Nanobody variants against a DUF2000 domain-containing protein

Target, a DUF2000 domain-containing protein from Actinomycetes: MKRDLTSSKCVIVVNGELPTGLILNAASVASLTLGQQVPELIGTDVKDADGDVHLGITFIPVPILKSTAEDIARIRREAAADPEAVVVGFSDLAQSCRTYDEYGERMATTSAEELTYASVGIFGTKKMVNRLTGSLPLMR

Starting nanobody, numbered sequentially rather than by an antibody scheme: QLQLVESGGGLVQAGGSMRLSCAASGTIDDYVTGWHRQAPGKQRELVAKILTKYISYDDSVKGRFTISRDNTKNTVYLQMNSLKVEDTAVYYCAAGGLWFGGWDYWGQGTQVTVSS

All structures and binding changes were computed, not measured.

1. Binder Gly101 to Gln, in CDR3, left computed binding about level with the starting nanobody, which remained the reference (the best design so far, on which each mutation was made). Glycine and glutamine both hydrogen-bonded to target Arg98 through their backbone, so the added side chain apparently had little to contribute.

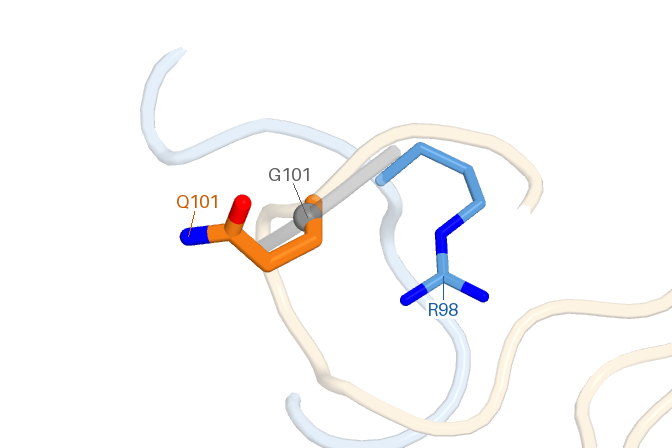
Gly101 to Gln beside target Arg98, with the old residue in gray, the new in orange and the target in blue. Dashes in these pictures mark polar contacts in a single prediction; the text goes by what most predictions agree on, which may be fewer bonds.

2. Binder Val32 to Pro, in CDR1, was computed to be unfavorable and was not kept. Valine had rested against target Ser96 and Arg98, whereas the proline design could not be placed reliably. Proline restricts the backbone and lacks an amide hydrogen, so it may have disturbed the local fold.

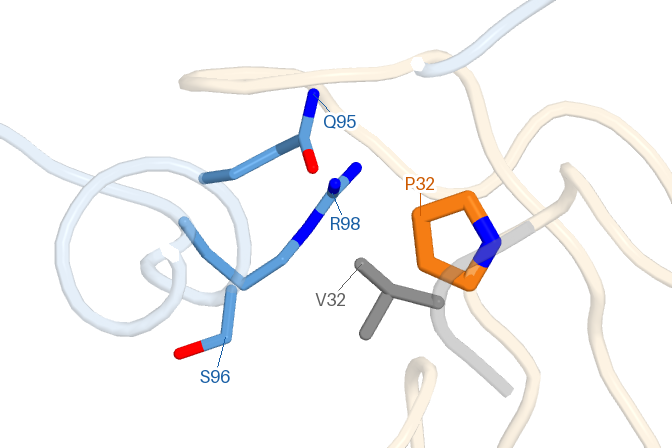
Val32 to Pro, with target Gln95, Ser96 and Arg98.

3. Binder Asp30 to Ala, in CDR1, had essentially no predicted effect, and the reference stood. Aspartate touched target Gly21 and Leu22, while the shorter alanine reached only Leu22. Neither the negative charge nor the contact with Gly21 seemed to matter much.

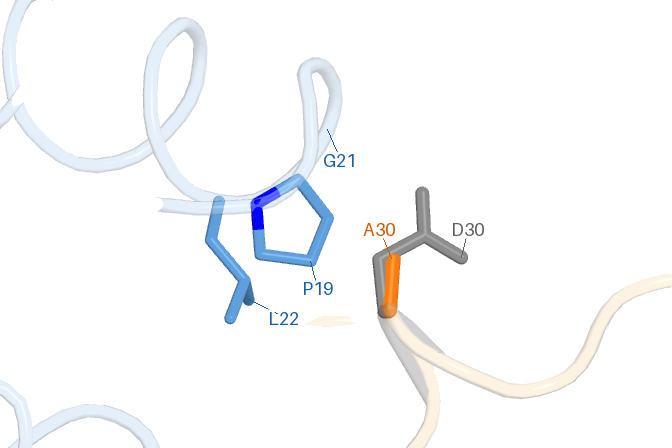
Asp30 to Ala near target Pro19, Gly21 and Leu22.

4. With binder Thr52 to Leu, in CDR2, computed binding went up, and this design became the reference. Threonine had only grazed target Leu22 and Asp92. Leucine settled against both and also reached target Leu18. The longer, nonpolar side chain probably helped by shielding the target's leucines from water.

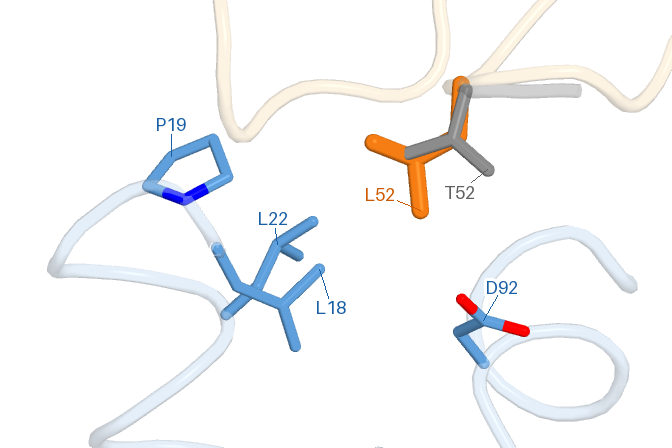
Thr52 to Leu among target Leu18, Pro19, Leu22 and Asp92.

5. Binder Lys49 to Ser, in CDR2, sent computed binding sharply down, so lysine stayed. It had formed a salt bridge with target Glu102, hydrogen-bonded to the backbone of target Ser96 and lain against target Arg98. The serine design had no dependable modelled position, but a short, uncharged side chain would be unlikely to replace these interactions. They apparently outweighed any repulsion between the lysine and nearby target Arg106.

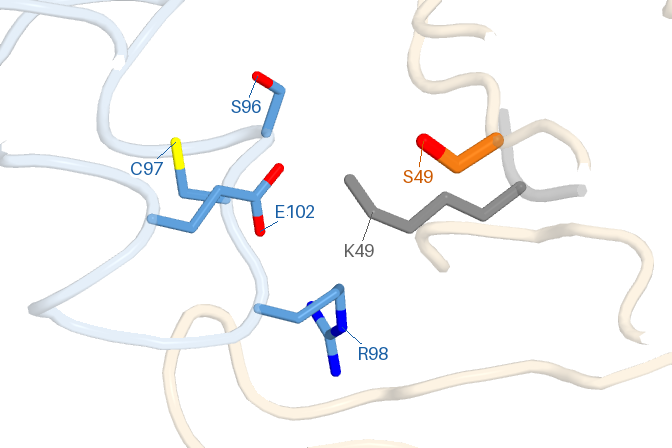
Lys49 to Ser, with target Ser96, Cys97, Arg98 and Glu102.

6. For binder Asp29 to Phe, in CDR1, the predicted effect was negative, and the mutation was dropped. Both side chains contacted target Pro19. Aromatic rings often stack well against proline, but this one found no additional partner, and the contacts did not explain the decline.

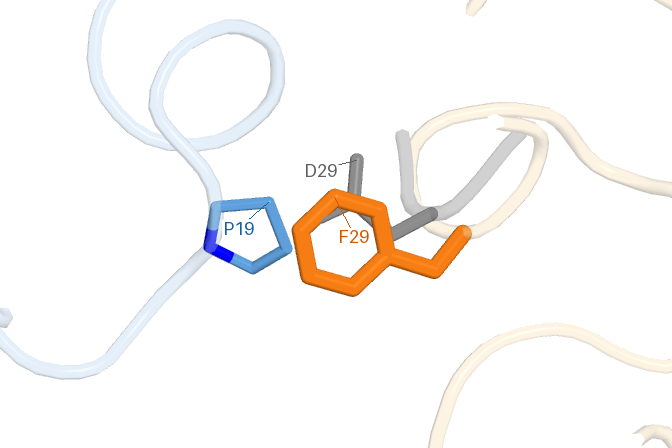
Asp29 to Phe beside target Pro19.

7. Binder Leu98 to Pro, in CDR3, was computed to be favorable and joined Leu52 in the reference. Leucine had merely brushed target Arg98, whereas proline lay against Leu22 and Asn25 on a target helix. Next door, binder Trp99 gained a backbone-to-backbone hydrogen bond with target Gln95. The proline ring may have held the loop in a shape that suited this surface.

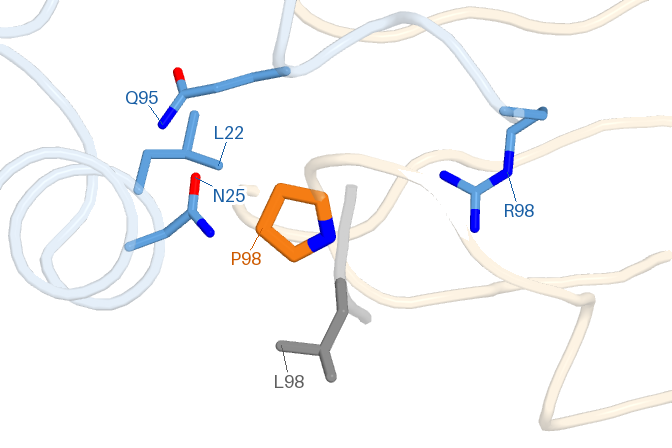
Leu98 to Pro, with target Leu22, Asn25, Gln95 and Arg98.

8. Binder Gly102 to Glu, in CDR3, was computed to be roughly neutral and was not adopted. The glycine backbone had hydrogen-bonded to target Arg98. Glutamate only skimmed that arginine and formed no salt bridge, despite the opposite charges. Binder Pro98 picked up a contact with target Gln95, which may have offset the lost bond.

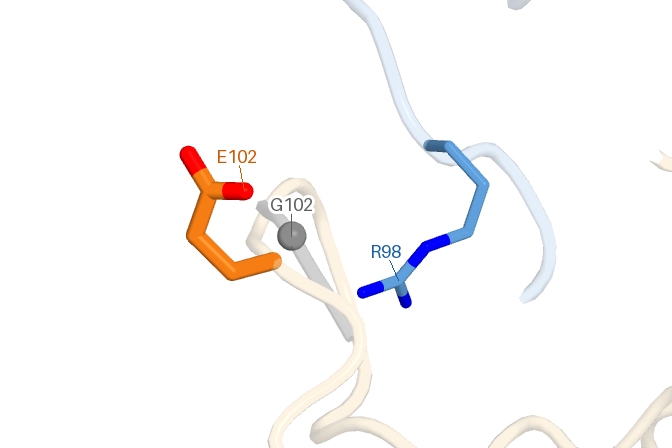
Gly102 to Glu next to target Arg98.

9. The design carrying binder Phe100 to His, in CDR3, was predicted to bind more weakly and was set aside. Phenylalanine had nestled among target Cys97, Arg98, Thr99, Tyr100 and Tyr103, with a main-chain hydrogen bond to Cys97. Histidine kept only faint contact with Cys97 and Arg98. Its smaller, more polar ring was probably a poorer match for a site lined in part by tyrosines.

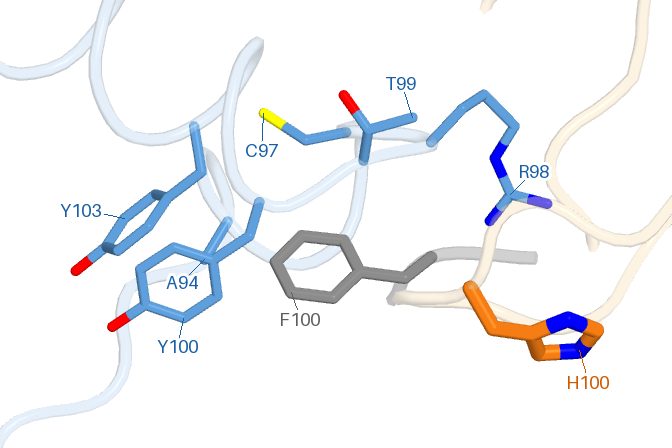
Phe100 to His among target Ala94, Cys97, Arg98, Thr99, Tyr100 and Tyr103.

10. With binder Trp99 to Gly, in CDR3, the nanobody was predicted to bind more tightly, and it became the reference. Tryptophan's packing against target Val29, Phe90, Ala94 and Gln95 disappeared, but glycine kept the backbone hydrogen bond to Gln95 and added one to target Arg98. Binder Pro98 now reached target Gln95, and binder Phe100 reached target Ala94. In exchange, Phe100 lost its backbone bond to target Cys97, and binder Gly101 lost part of its hydrogen bonding to target Arg98. Removing the bulky ring may have let the whole loop seat more comfortably.

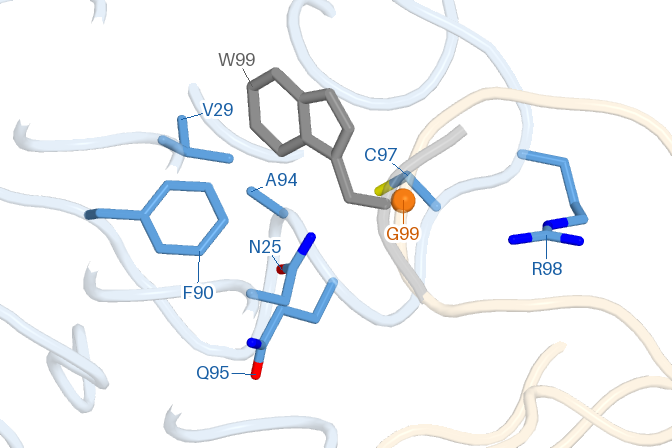
Trp99 to Gly, with target Val29, Phe90, Ala94, Gln95 and Arg98.

11. Computed binding hardly moved with binder Phe100 to Met, so the reference kept phenylalanine. Methionine held on to target Arg98, Thr99, Tyr100 and Tyr103 while giving up Ala94 and Cys97. Taken with the histidine result on an earlier reference, this suggested that nonpolar bulk mattered more here than an aromatic ring.

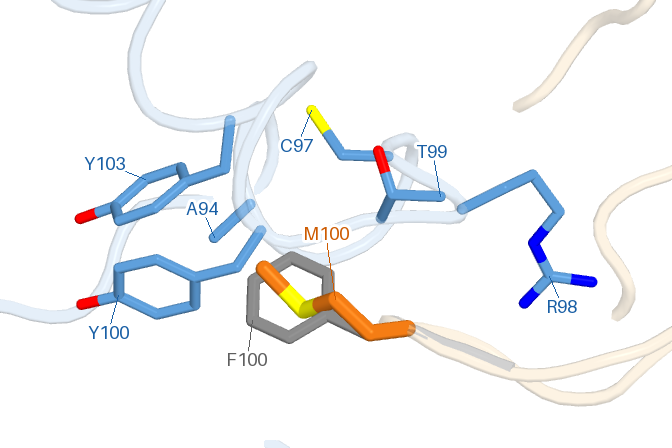
Phe100 to Met among target Ala94, Cys97, Arg98, Thr99, Tyr100 and Tyr103.

12. Binder Gly99 to Ala made no clear difference to computed binding, and glycine was retained. Alanine preserved the backbone hydrogen bonds to target Gln95 and Arg98. There appeared to be room for a methyl group, so glycine's advantage over tryptophan more likely came from its small size than from its unusual flexibility.

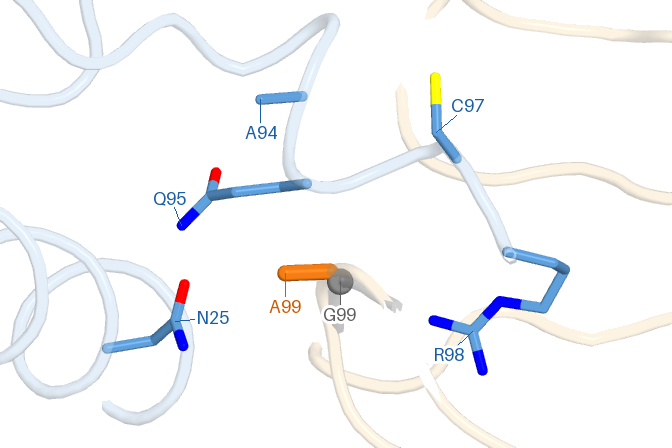
Gly99 to Ala near target Asn25, Ala94, Gln95, Cys97 and Arg98.

13. The predicted effect of binder Val32 to Ile was negligible, leaving the reference unchanged. Isoleucine met target Ser96 and Arg98 as valine had, although binder Phe100 lost touch with target Ala94. Isoleucine shares valine's branched shape and backbone preferences, which may be why it was tolerated where proline was not.

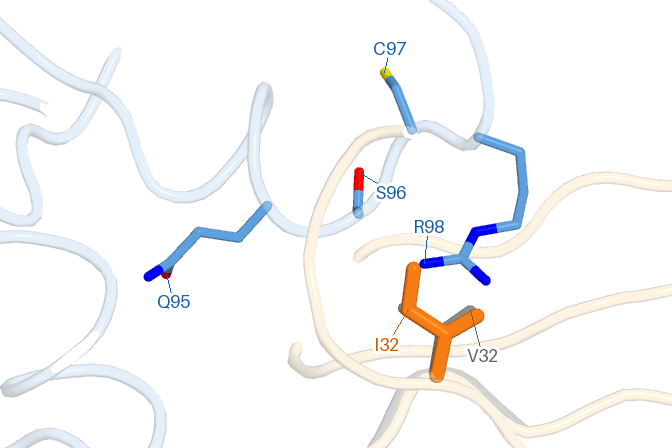
Val32 to Ile, with target Gln95, Ser96, Cys97 and Arg98.

14. Binder Leu51 to His, in CDR2, was computed to be strongly unfavorable and was discarded. Both residues sat against target Leu22, Gln95 and Ser96, so the contacts alone did not account for the loss. One possibility was that histidine buried polar nitrogens without giving them hydrogen-bond partners.

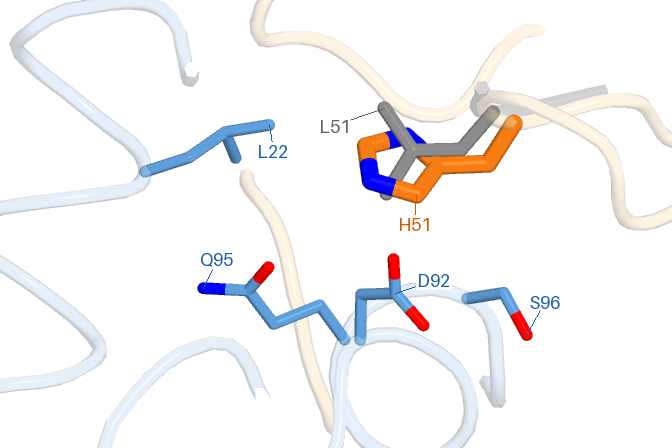
Leu51 to His among target Leu22, Asp92, Gln95 and Ser96.

15. Binder Asp29 to Phe was repeated, now on the reference containing Pro98 and Gly99, and computed binding went down again. The ring touched target Pro19, as aspartate had. Binder Asp30 also reached Pro19, and binder Gly101 regained a backbone hydrogen bond to target Arg98, so the decline remained unexplained by the contacts. Aspartate stayed.

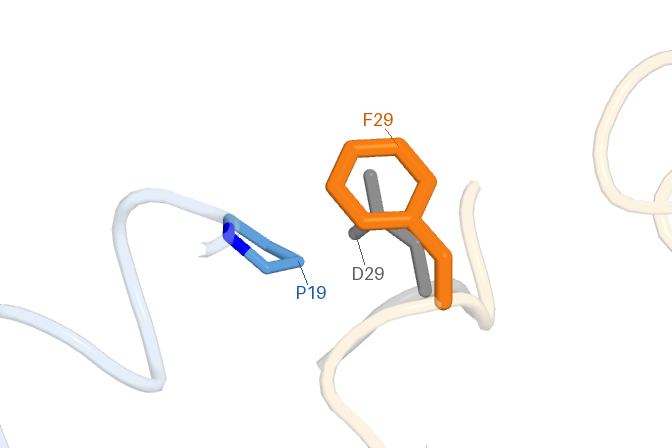
The repeated Asp29 to Phe mutation beside target Pro19.

16. With binder Tyr54 to Asn, in CDR2, computed binding held about steady, and the reference kept tyrosine. Both residues hydrogen-bonded to target Asp92 and touched target Leu93 and Ser96. Asparagine traded the ring's packing against Asp92 for a hydrogen bond to its backbone, while binder Phe100 lost contact with target Ala94. These gains and losses seemed to cancel.

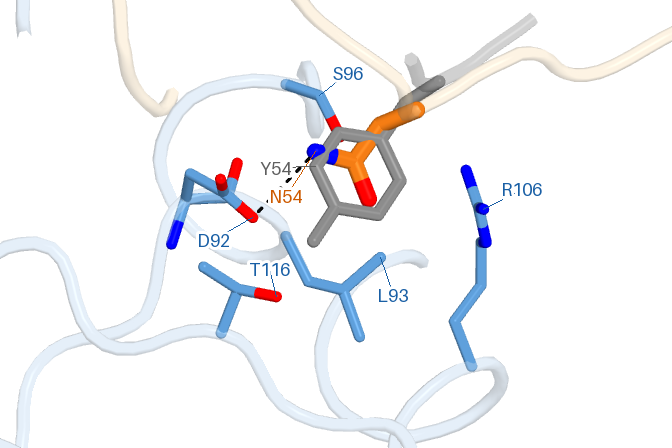
Tyr54 to Asn near target Asp92, Leu93, Ser96, Arg106 and Thr116.

17. Binder Gly99 to Arg had a large negative predicted effect and was not carried forward. The backbone hydrogen bond to target Arg98 survived, but the one to target Gln95 was lost, as was the contact between binder Pro98 and Gln95. The long side chain probably crowded the loop, and its positive charge may also have been unwelcome near target Arg98.

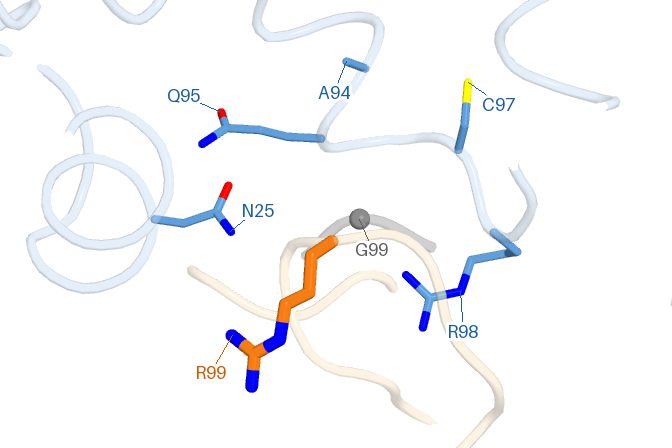
Gly99 to Arg, with target Asn25, Ala94, Gln95, Cys97 and Arg98.

The best of the series was design 10, which combined Thr52 to Leu, Leu98 to Pro and Trp99 to Gly and was predicted to bind far more tightly than the starting nanobody.

Its sequence: QLQLVESGGGLVQAGGSMRLSCAASGTIDDYVTGWHRQAPGKQRELVAKILLKYISYDDSVKGRFTISRDNTKNTVYLQMNSLKVEDTAVYYCAAGGPGFGGWDYWGQGTQVTVSS

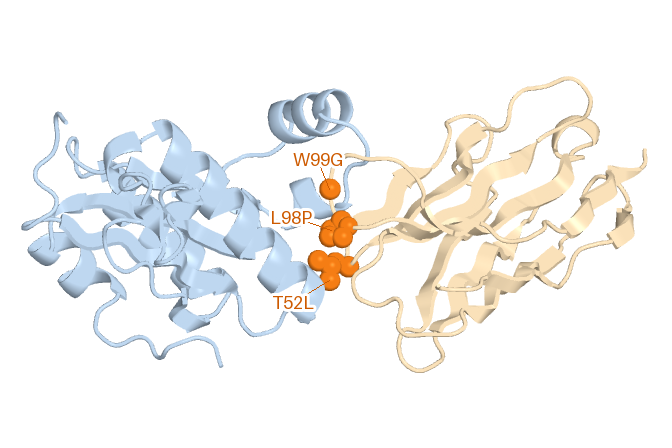
The final complex, with the target in pale blue, the binder in pale orange and the side chains that differ from the start as orange spheres.

Against this target, the predictions favored a binder that engaged both the stretch from Asp92 to Tyr103 and the nonpolar patch around Leu18 and Leu22. In the binder's CDR2, they favored a long, positive lysine at 49 to reach target Glu102 and Ser96, and leucines at 51 and 52 against target Leu22. At binder position 54, either tyrosine or asparagine supplied a hydrogen bond to target Asp92.

In the binder's CDR3, the hydrogen bonds to target Gln95 and Arg98 came from the backbone. The predictions favored proline at 98, a small glycine or alanine at 99, and a large nonpolar phenylalanine or methionine at 100. Binder positions 30, 101 and 102 tolerated the mutations tried without gaining from them, and 32 accepted valine or isoleucine.

The binder residues most strongly disfavored were serine at 49, histidine at 51 and arginine at 99. The predictions also argued against phenylalanine at 29, proline at 32, histidine at 100 and, despite its broad contact with the target, tryptophan at 99.